# Designing an antibody against a (2Fe-2S)-binding protein

The target is a (2Fe-2S)-binding protein. Its site is a patchwork of strands, loops and a little helix, mixing charged side chains with nonpolar ones.

Target: MGNFIKAGKSVEFQDGAMKKVPVKGREILVARVEGNYYAADNRCPHMGGDLSLGKLEGTIVTCPRHSSRFDLKDGKLIRWMKGSGLFYTVGKVLKSPRPLPVCNVKVEGDDVLVEI

Starting antibody Fv: VH: EVQLQESGPSLVKPSQTLSLTCSVTGDDISGKWYSWIRKFPGNKLEYMGYINVSGSADYHPSLKSRISITRDTSKNQHYLQLSSVTTEDTATYYCANLNRQYWGEGTLVTVSA VL: DIVLTQSPATLSVTPGDSVSLSCRASQSVDKFLHWYQQKSHESPRLLIKYASTLHSGIPSRFSGSGSGTDFTLSINSVETEDFGMYFCQQSEDDPYTFGGGTKLEIK

Binder residues carry H: (heavy chain) or L: (light chain), and target residues have no prefix. Numbering runs sequentially along each chain, not by an antibody scheme. All structures and binding effects here are computed estimates that only experiments could confirm. Each candidate is built on, and compared with, the current lead, initially the starting design.

## The loops facing L53 through I60

Does H:D27S with H:N99D damage the interface?

Prediction: Yes, binding likely suffers. Position H:27 in CDR-H1 only grazes Q14 either way. In CDR-H3, H:N99 hydrogen-bonds to the backbone of G16, L56 and G58, while aspartate keeps only the G58 bond. A carboxylate cannot donate hydrogen bonds as an amide does, which may explain the loss.

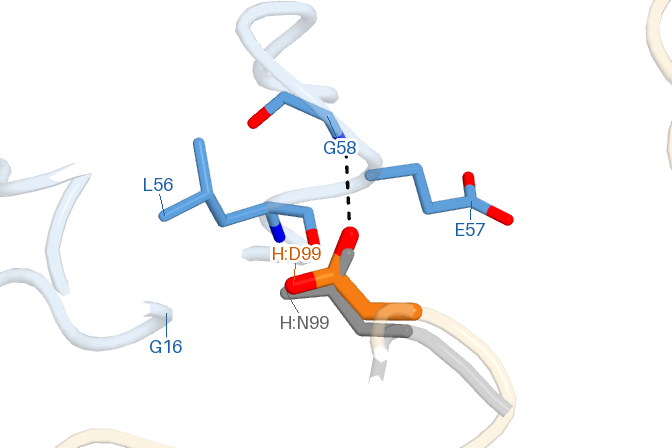
H:N99D beside G16, L56, E57 and G58, with the old side chain gray, the new one orange and target residues blue. Dashes in these pictures mark polar contacts in a single prediction; the text counts only contacts that most of the models share.

Does H:N52T with L:Y50A improve recognition of the target?

Prediction: No, recognition worsens sharply. H:N52 in CDR-H2 gives up only a faint touch on L53. L:Y50 in CDR-L2 packs against I60 and hydrogen-bonds to the E57 backbone, and alanine does neither, making this the likelier cause.

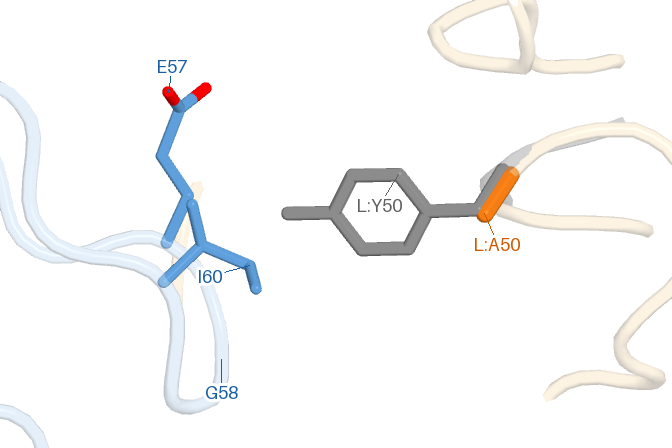
L:Y50A near E57, G58 and I60.

What does H:V53P do to affinity?

Prediction: It greatly reduces it. The CDR-H2 valine rests against L53, but with proline the complex cannot be modelled reliably. Proline restricts the backbone and may distort the loop.

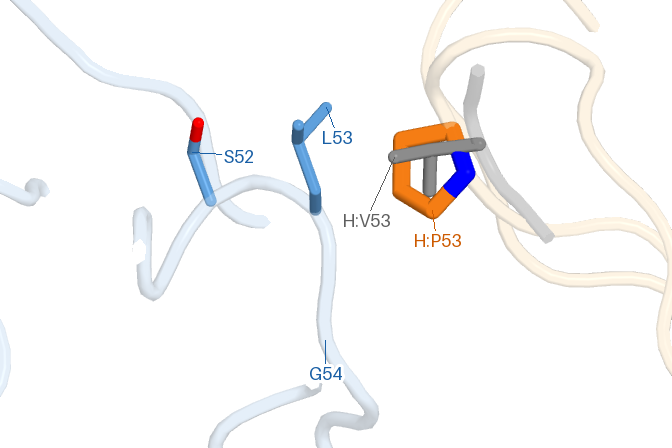
H:V53P near S52, L53 and G54.

Does H:W33F with H:Y34W leave binding unchanged?

Prediction: No, binding falls steeply, and no dependable pose emerges. H:W33 in CDR-H1 lies against K55 and E57 and hydrogen-bonds to the L56 backbone; phenylalanine lacks its ring NH. H:Y34 has no steady target contact, though a bulkier residue there could disturb the loop.

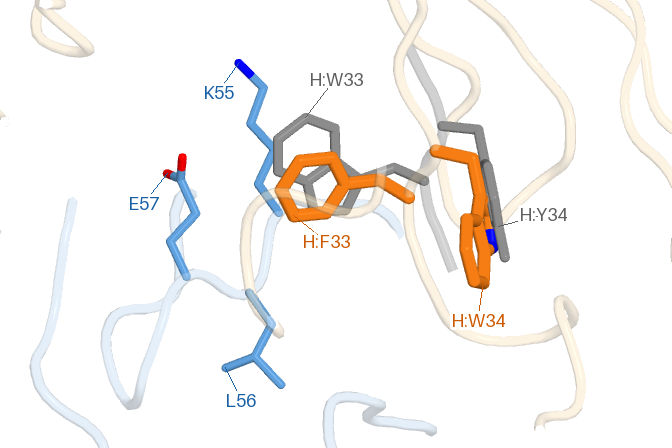
H:W33F and H:Y34W with K55, L56 and E57.

Does H:Y50F with L:F32L harm the interface?

Prediction: Yes, binding likely suffers badly, and the antibody's placement becomes uncertain. H:Y50 in CDR-H2 packs against K55, and L:F32 in CDR-L1 against R69 and I78. Losing either the hydroxyl of the first or the flat ring of the second could be responsible.

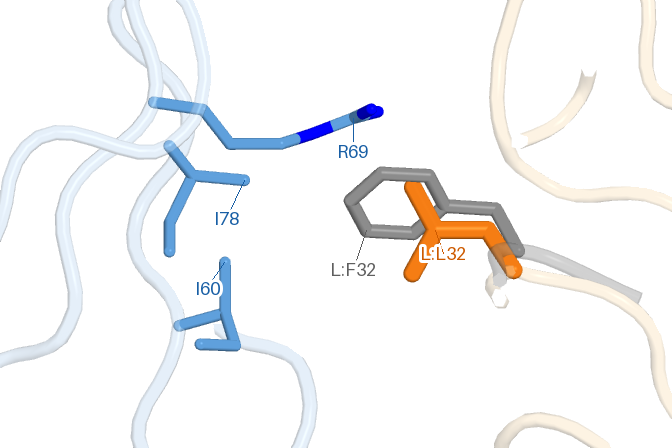
L:F32L near I60, R69 and I78.

## The basic patch and the surrounding rim

Does L:F32H with L:E92D confer better recognition?

Prediction: No, recognition worsens. Histidine hydrogen-bonds to R69 but loses the packing on I78. In CDR-L3, the shorter aspartate keeps the salt bridge to R79 and trades the one to R69 for K82. The new polar contacts apparently fail to repay what is lost.

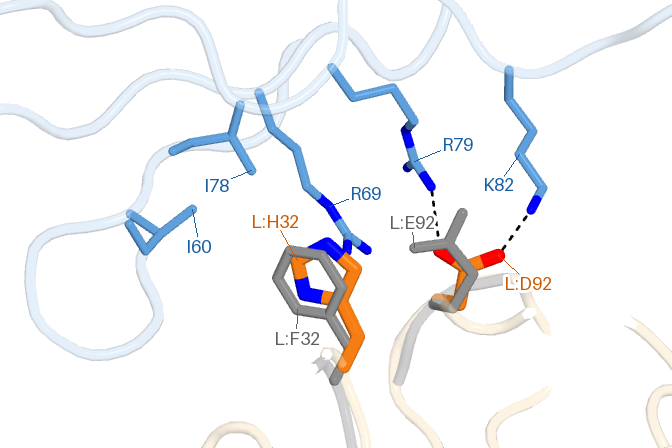
L:E92D and L:F32H with I60, R69, I78, R79 and K82.

How does H:V53H with H:N99H affect affinity?

Prediction: It lowers it greatly, leaving no trustworthy model of the complex. Histidine may fit poorly where valine meets L53, or be too bulky where asparagine reaches the backbone of G16, L56 and G58.

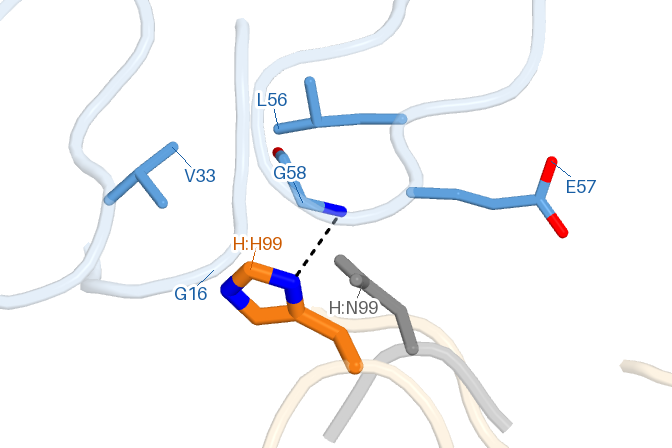
H:N99H near G16, V33, L56, E57 and G58.

Is binding unchanged by L:K49L?

Prediction: No, binding goes down. This framework lysine only brushes E34, and leucine makes no steady contact. So small a contact change explains little, although longer-range attraction to the glutamate may matter.

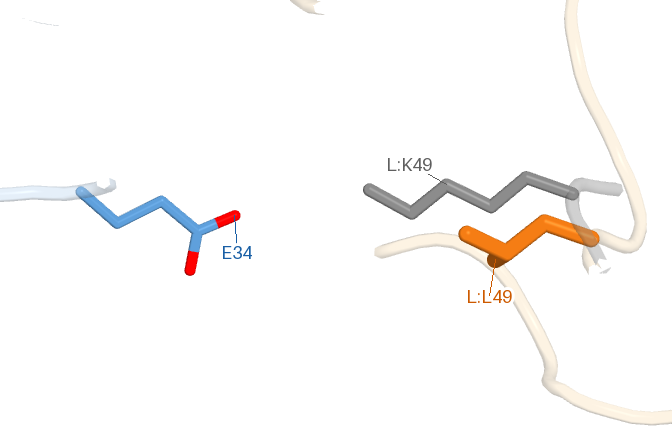
L:K49L near E34.

Does H:Y50W with L:E92Q damage the interface?

Prediction: No, it likely benefits binding, and this candidate becomes the current lead. The larger tryptophan covers G54 as well as K55, and L:Y96 now packs against K55 too, though H:V53 slips off L53. Glutamine gives up the salt bridges to R69 and R79 but hydrogen-bonds to R79 through both side chain and backbone. Broader packing may drive the gain, but neither mutation is tested alone.

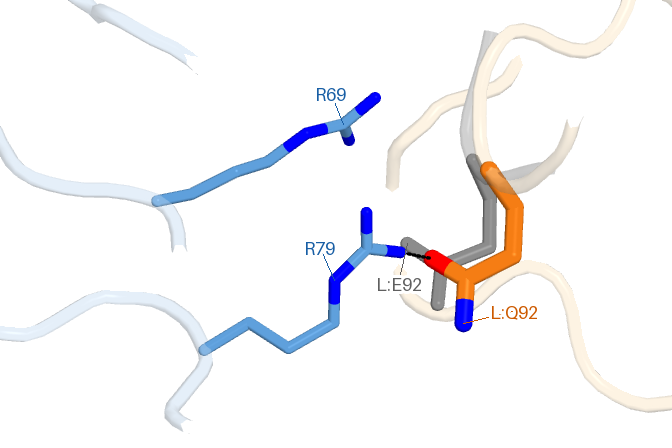
L:E92Q with R69 and R79.

## The Q14–A17 segment and its neighbors

Does H:K32Y improve recognition?

Prediction: Yes, recognition improves, and the current lead takes on H:Y32. The CDR-H1 lysine hydrogen-bonds to Q14 and touches Q14, G16 and A17. Tyrosine lies along the whole Q14–A17 stretch and hydrogen-bonds to the D15 backbone instead. A flat ring probably suits the surface left open by small G16 and A17. H:V53 also regains L53, while H:R100 loses its salt bridge to D15.

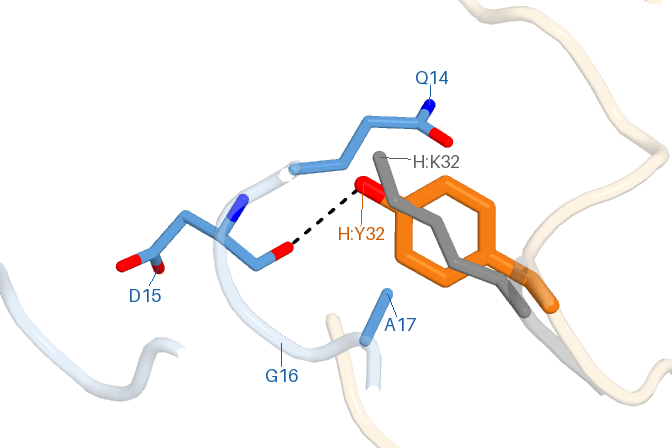
H:K32Y beside Q14, D15, G16 and A17.

What does H:G31A with L:V29I do to affinity?

Prediction: It raises it, and both mutations join the current lead. In CDR-H1, glycine only skims Q14, A17 and M18, whereas alanine packs against Q14 and may also stiffen the loop. Position L:29 in CDR-L1 has no steady target contact either way, so any contribution from it is presumably indirect.

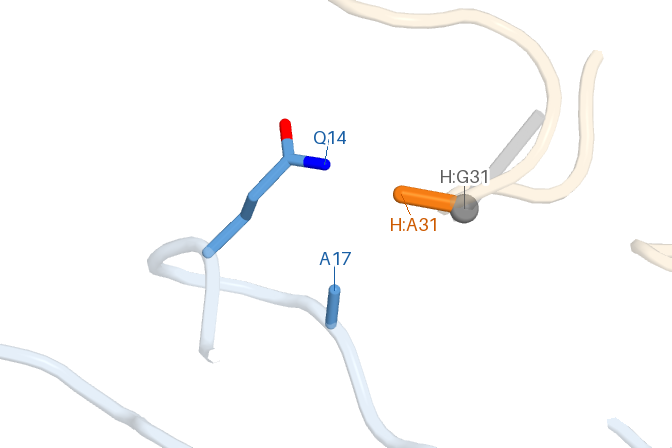
H:G31A near Q14 and A17.

Does H:S54L with H:N99E leave binding as it is?

Prediction: No, binding drops sharply. Leucine turns a faint CDR-H2 contact with L53 into real packing. Glutamate at H:99, like aspartate, loses the G16 and L56 backbone bonds and puts a negative charge beside E57, which probably outweighs that packing.

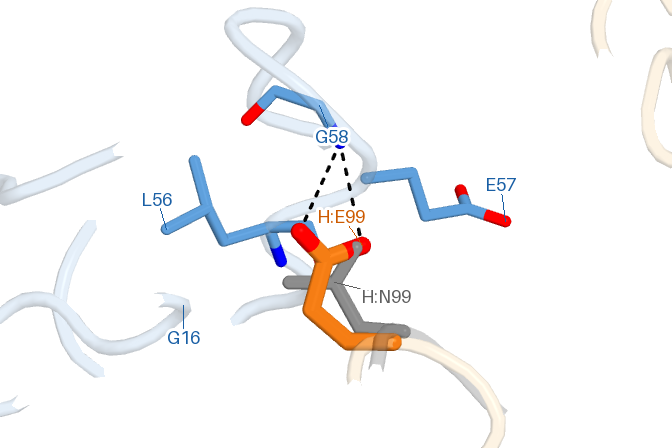
H:N99E with G16, L56, E57 and G58.

## Across both chains, from R69 to Q14

Does L:S91A damage the interface?

Prediction: No, binding likely holds about level, and the current lead keeps its serine. This CDR-L3 residue hydrogen-bonds to R69 through its own backbone, which alanine does equally well.

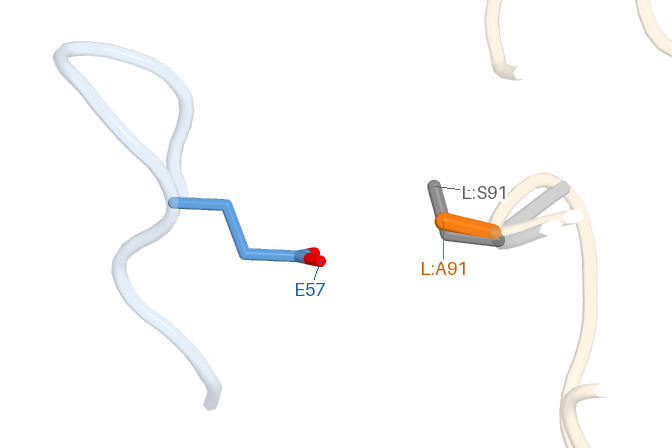
L:S91A near E57.

Does H:R100H with L:F32W confer better recognition?

Prediction: No, recognition becomes much worse. In CDR-H3, arginine by now hardly reaches D15, while histidine bonds to its backbone and packs against G16. Tryptophan touches I60, R69 and I78, just as phenylalanine does. These contacts do not explain the decline; crowding or the lost positive charge might.

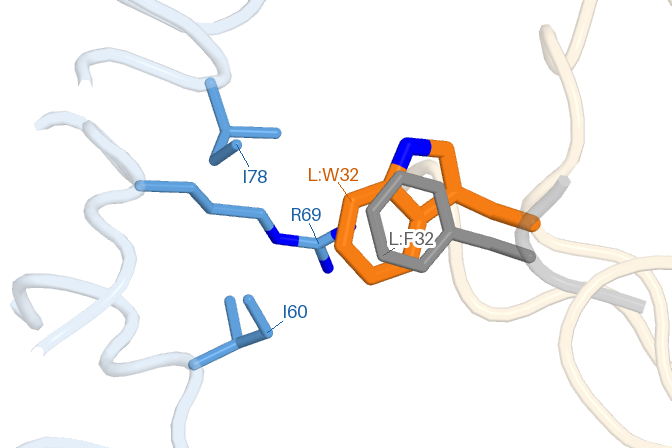
L:F32W with I60, R69 and I78.

What does H:Y32L do to affinity?

Prediction: It reduces it. Leucine still meets Q14 and A17 but loses the G16 packing and the D15 backbone bond, and H:A31 comes away from Q14. Nonpolar bulk alone seems a poor substitute for a ring tipped with a hydroxyl.

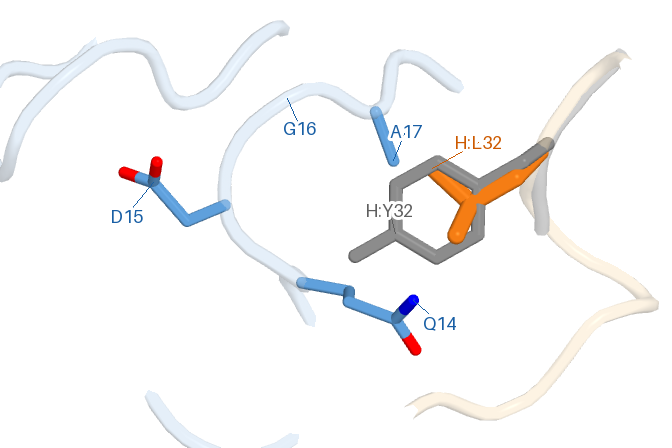
H:Y32L beside Q14, D15, G16 and A17.

Is binding unaffected by H:Y32Q with H:N99S?

Prediction: No, binding goes down a long way. Glutamine keeps the D15 backbone bond and the A17 contact but no longer covers Q14 or G16. Serine bonds to G16 and L56, yet loses the G58 bond and the E57 packing. Hydrogen bonds without the accompanying fit appear insufficient, though the mutations' shares are unknown.

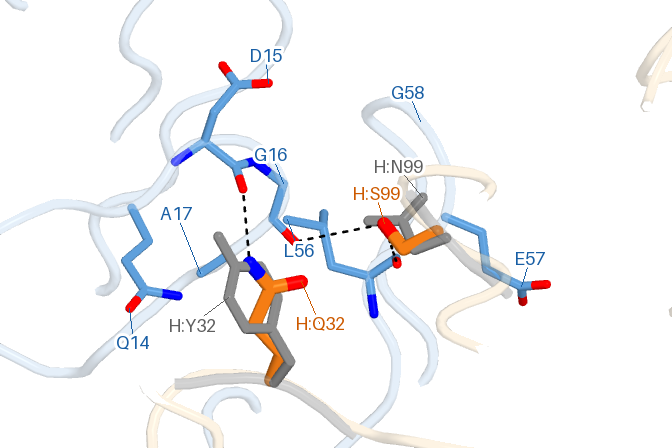
H:Y32Q and H:N99S with Q14–A17 and L56–G58.

Does H:D28L with H:W33I harm the interface?

Prediction: Yes, binding likely suffers severely. Neither residue at H:28 in CDR-H1 holds a steady target contact. Isoleucine at H:33 keeps K55 but loses the E57 packing and the L56 backbone bond, and H:N99 also stops packing against E57. New light-chain contacts with E57 and R69 do not seem to compensate.

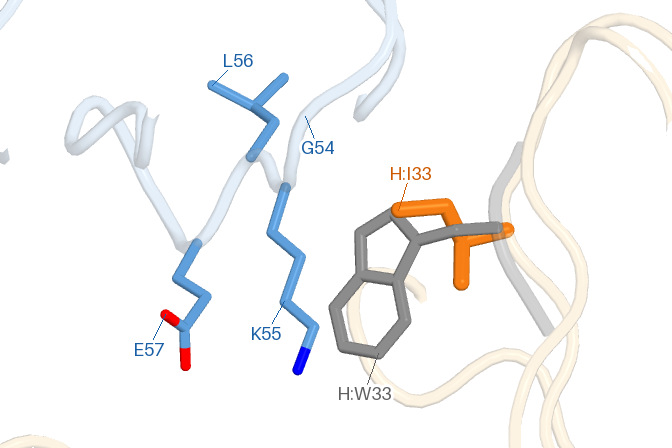
H:W33I near G54, K55, L56 and E57.

## What this target wants from a binder

The best design carries H:G31A, H:K32Y, H:Y50W, L:V29I and L:E92Q. It is predicted to bind far better than the start, with a confidently modelled interface.

Final design: VH: EVQLQESGPSLVKPSQTLSLTCSVTGDDISAYWYSWIRKFPGNKLEYMGWINVSGSADYHPSLKSRISITRDTSKNQHYLQLSSVTTEDTATYYCANLNRQYWGEGTLVTVSA VL: DIVLTQSPATLSVTPGDSVSLSCRASQSIDKFLHWYQQKSHESPRLLIKYASTLHSGIPSRFSGSGSGTDFTLSINSVETEDFGMYFCQQSQDDPYTFGGGTKLEIK

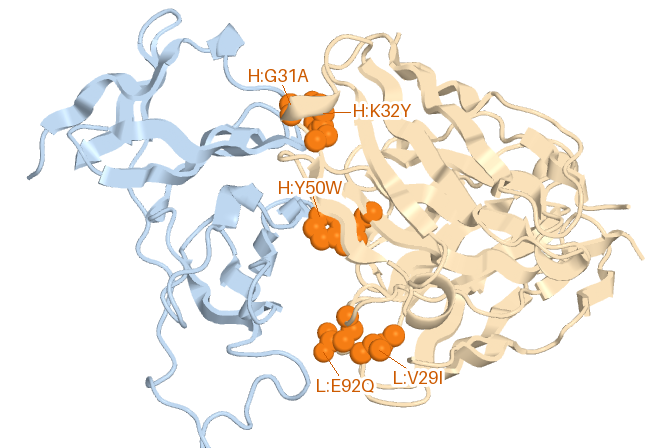
The final complex, with the target pale blue, the binder pale orange and side chains that differ from the start as orange spheres.

The predictions favor side chains that pack while hydrogen-bonding to the target's backbone: H:Y32 along Q14–A17, H:W33 over K55–E57, and L:Y50 at E57 and I60. H:N99 supplies a compact, neutral amide between G16 and L56–G58. Every candidate replacing it fares worse, though each also carries another mutation.

Around these, the models favor H:W50 over G54 and K55, H:V53 against L53, a small H:A31 at Q14, and L:F32 against I60, R69 and I78. CDR-L3 meets the basic residues, with L:D93 pairing with R79, L:D94 with K55, and L:Y96 bonding to K55 and E57. L:91 and L:92 bind largely through their backbones, so alanine is tolerated at the first and a charge appears unnecessary at the second.

The predictions argue against proline at H:53 and leucine at H:32 or L:49. Less directly, since the evidence comes from paired mutations, they discourage acids at H:99, smaller residues at H:33 or L:50, and replacing L:F32.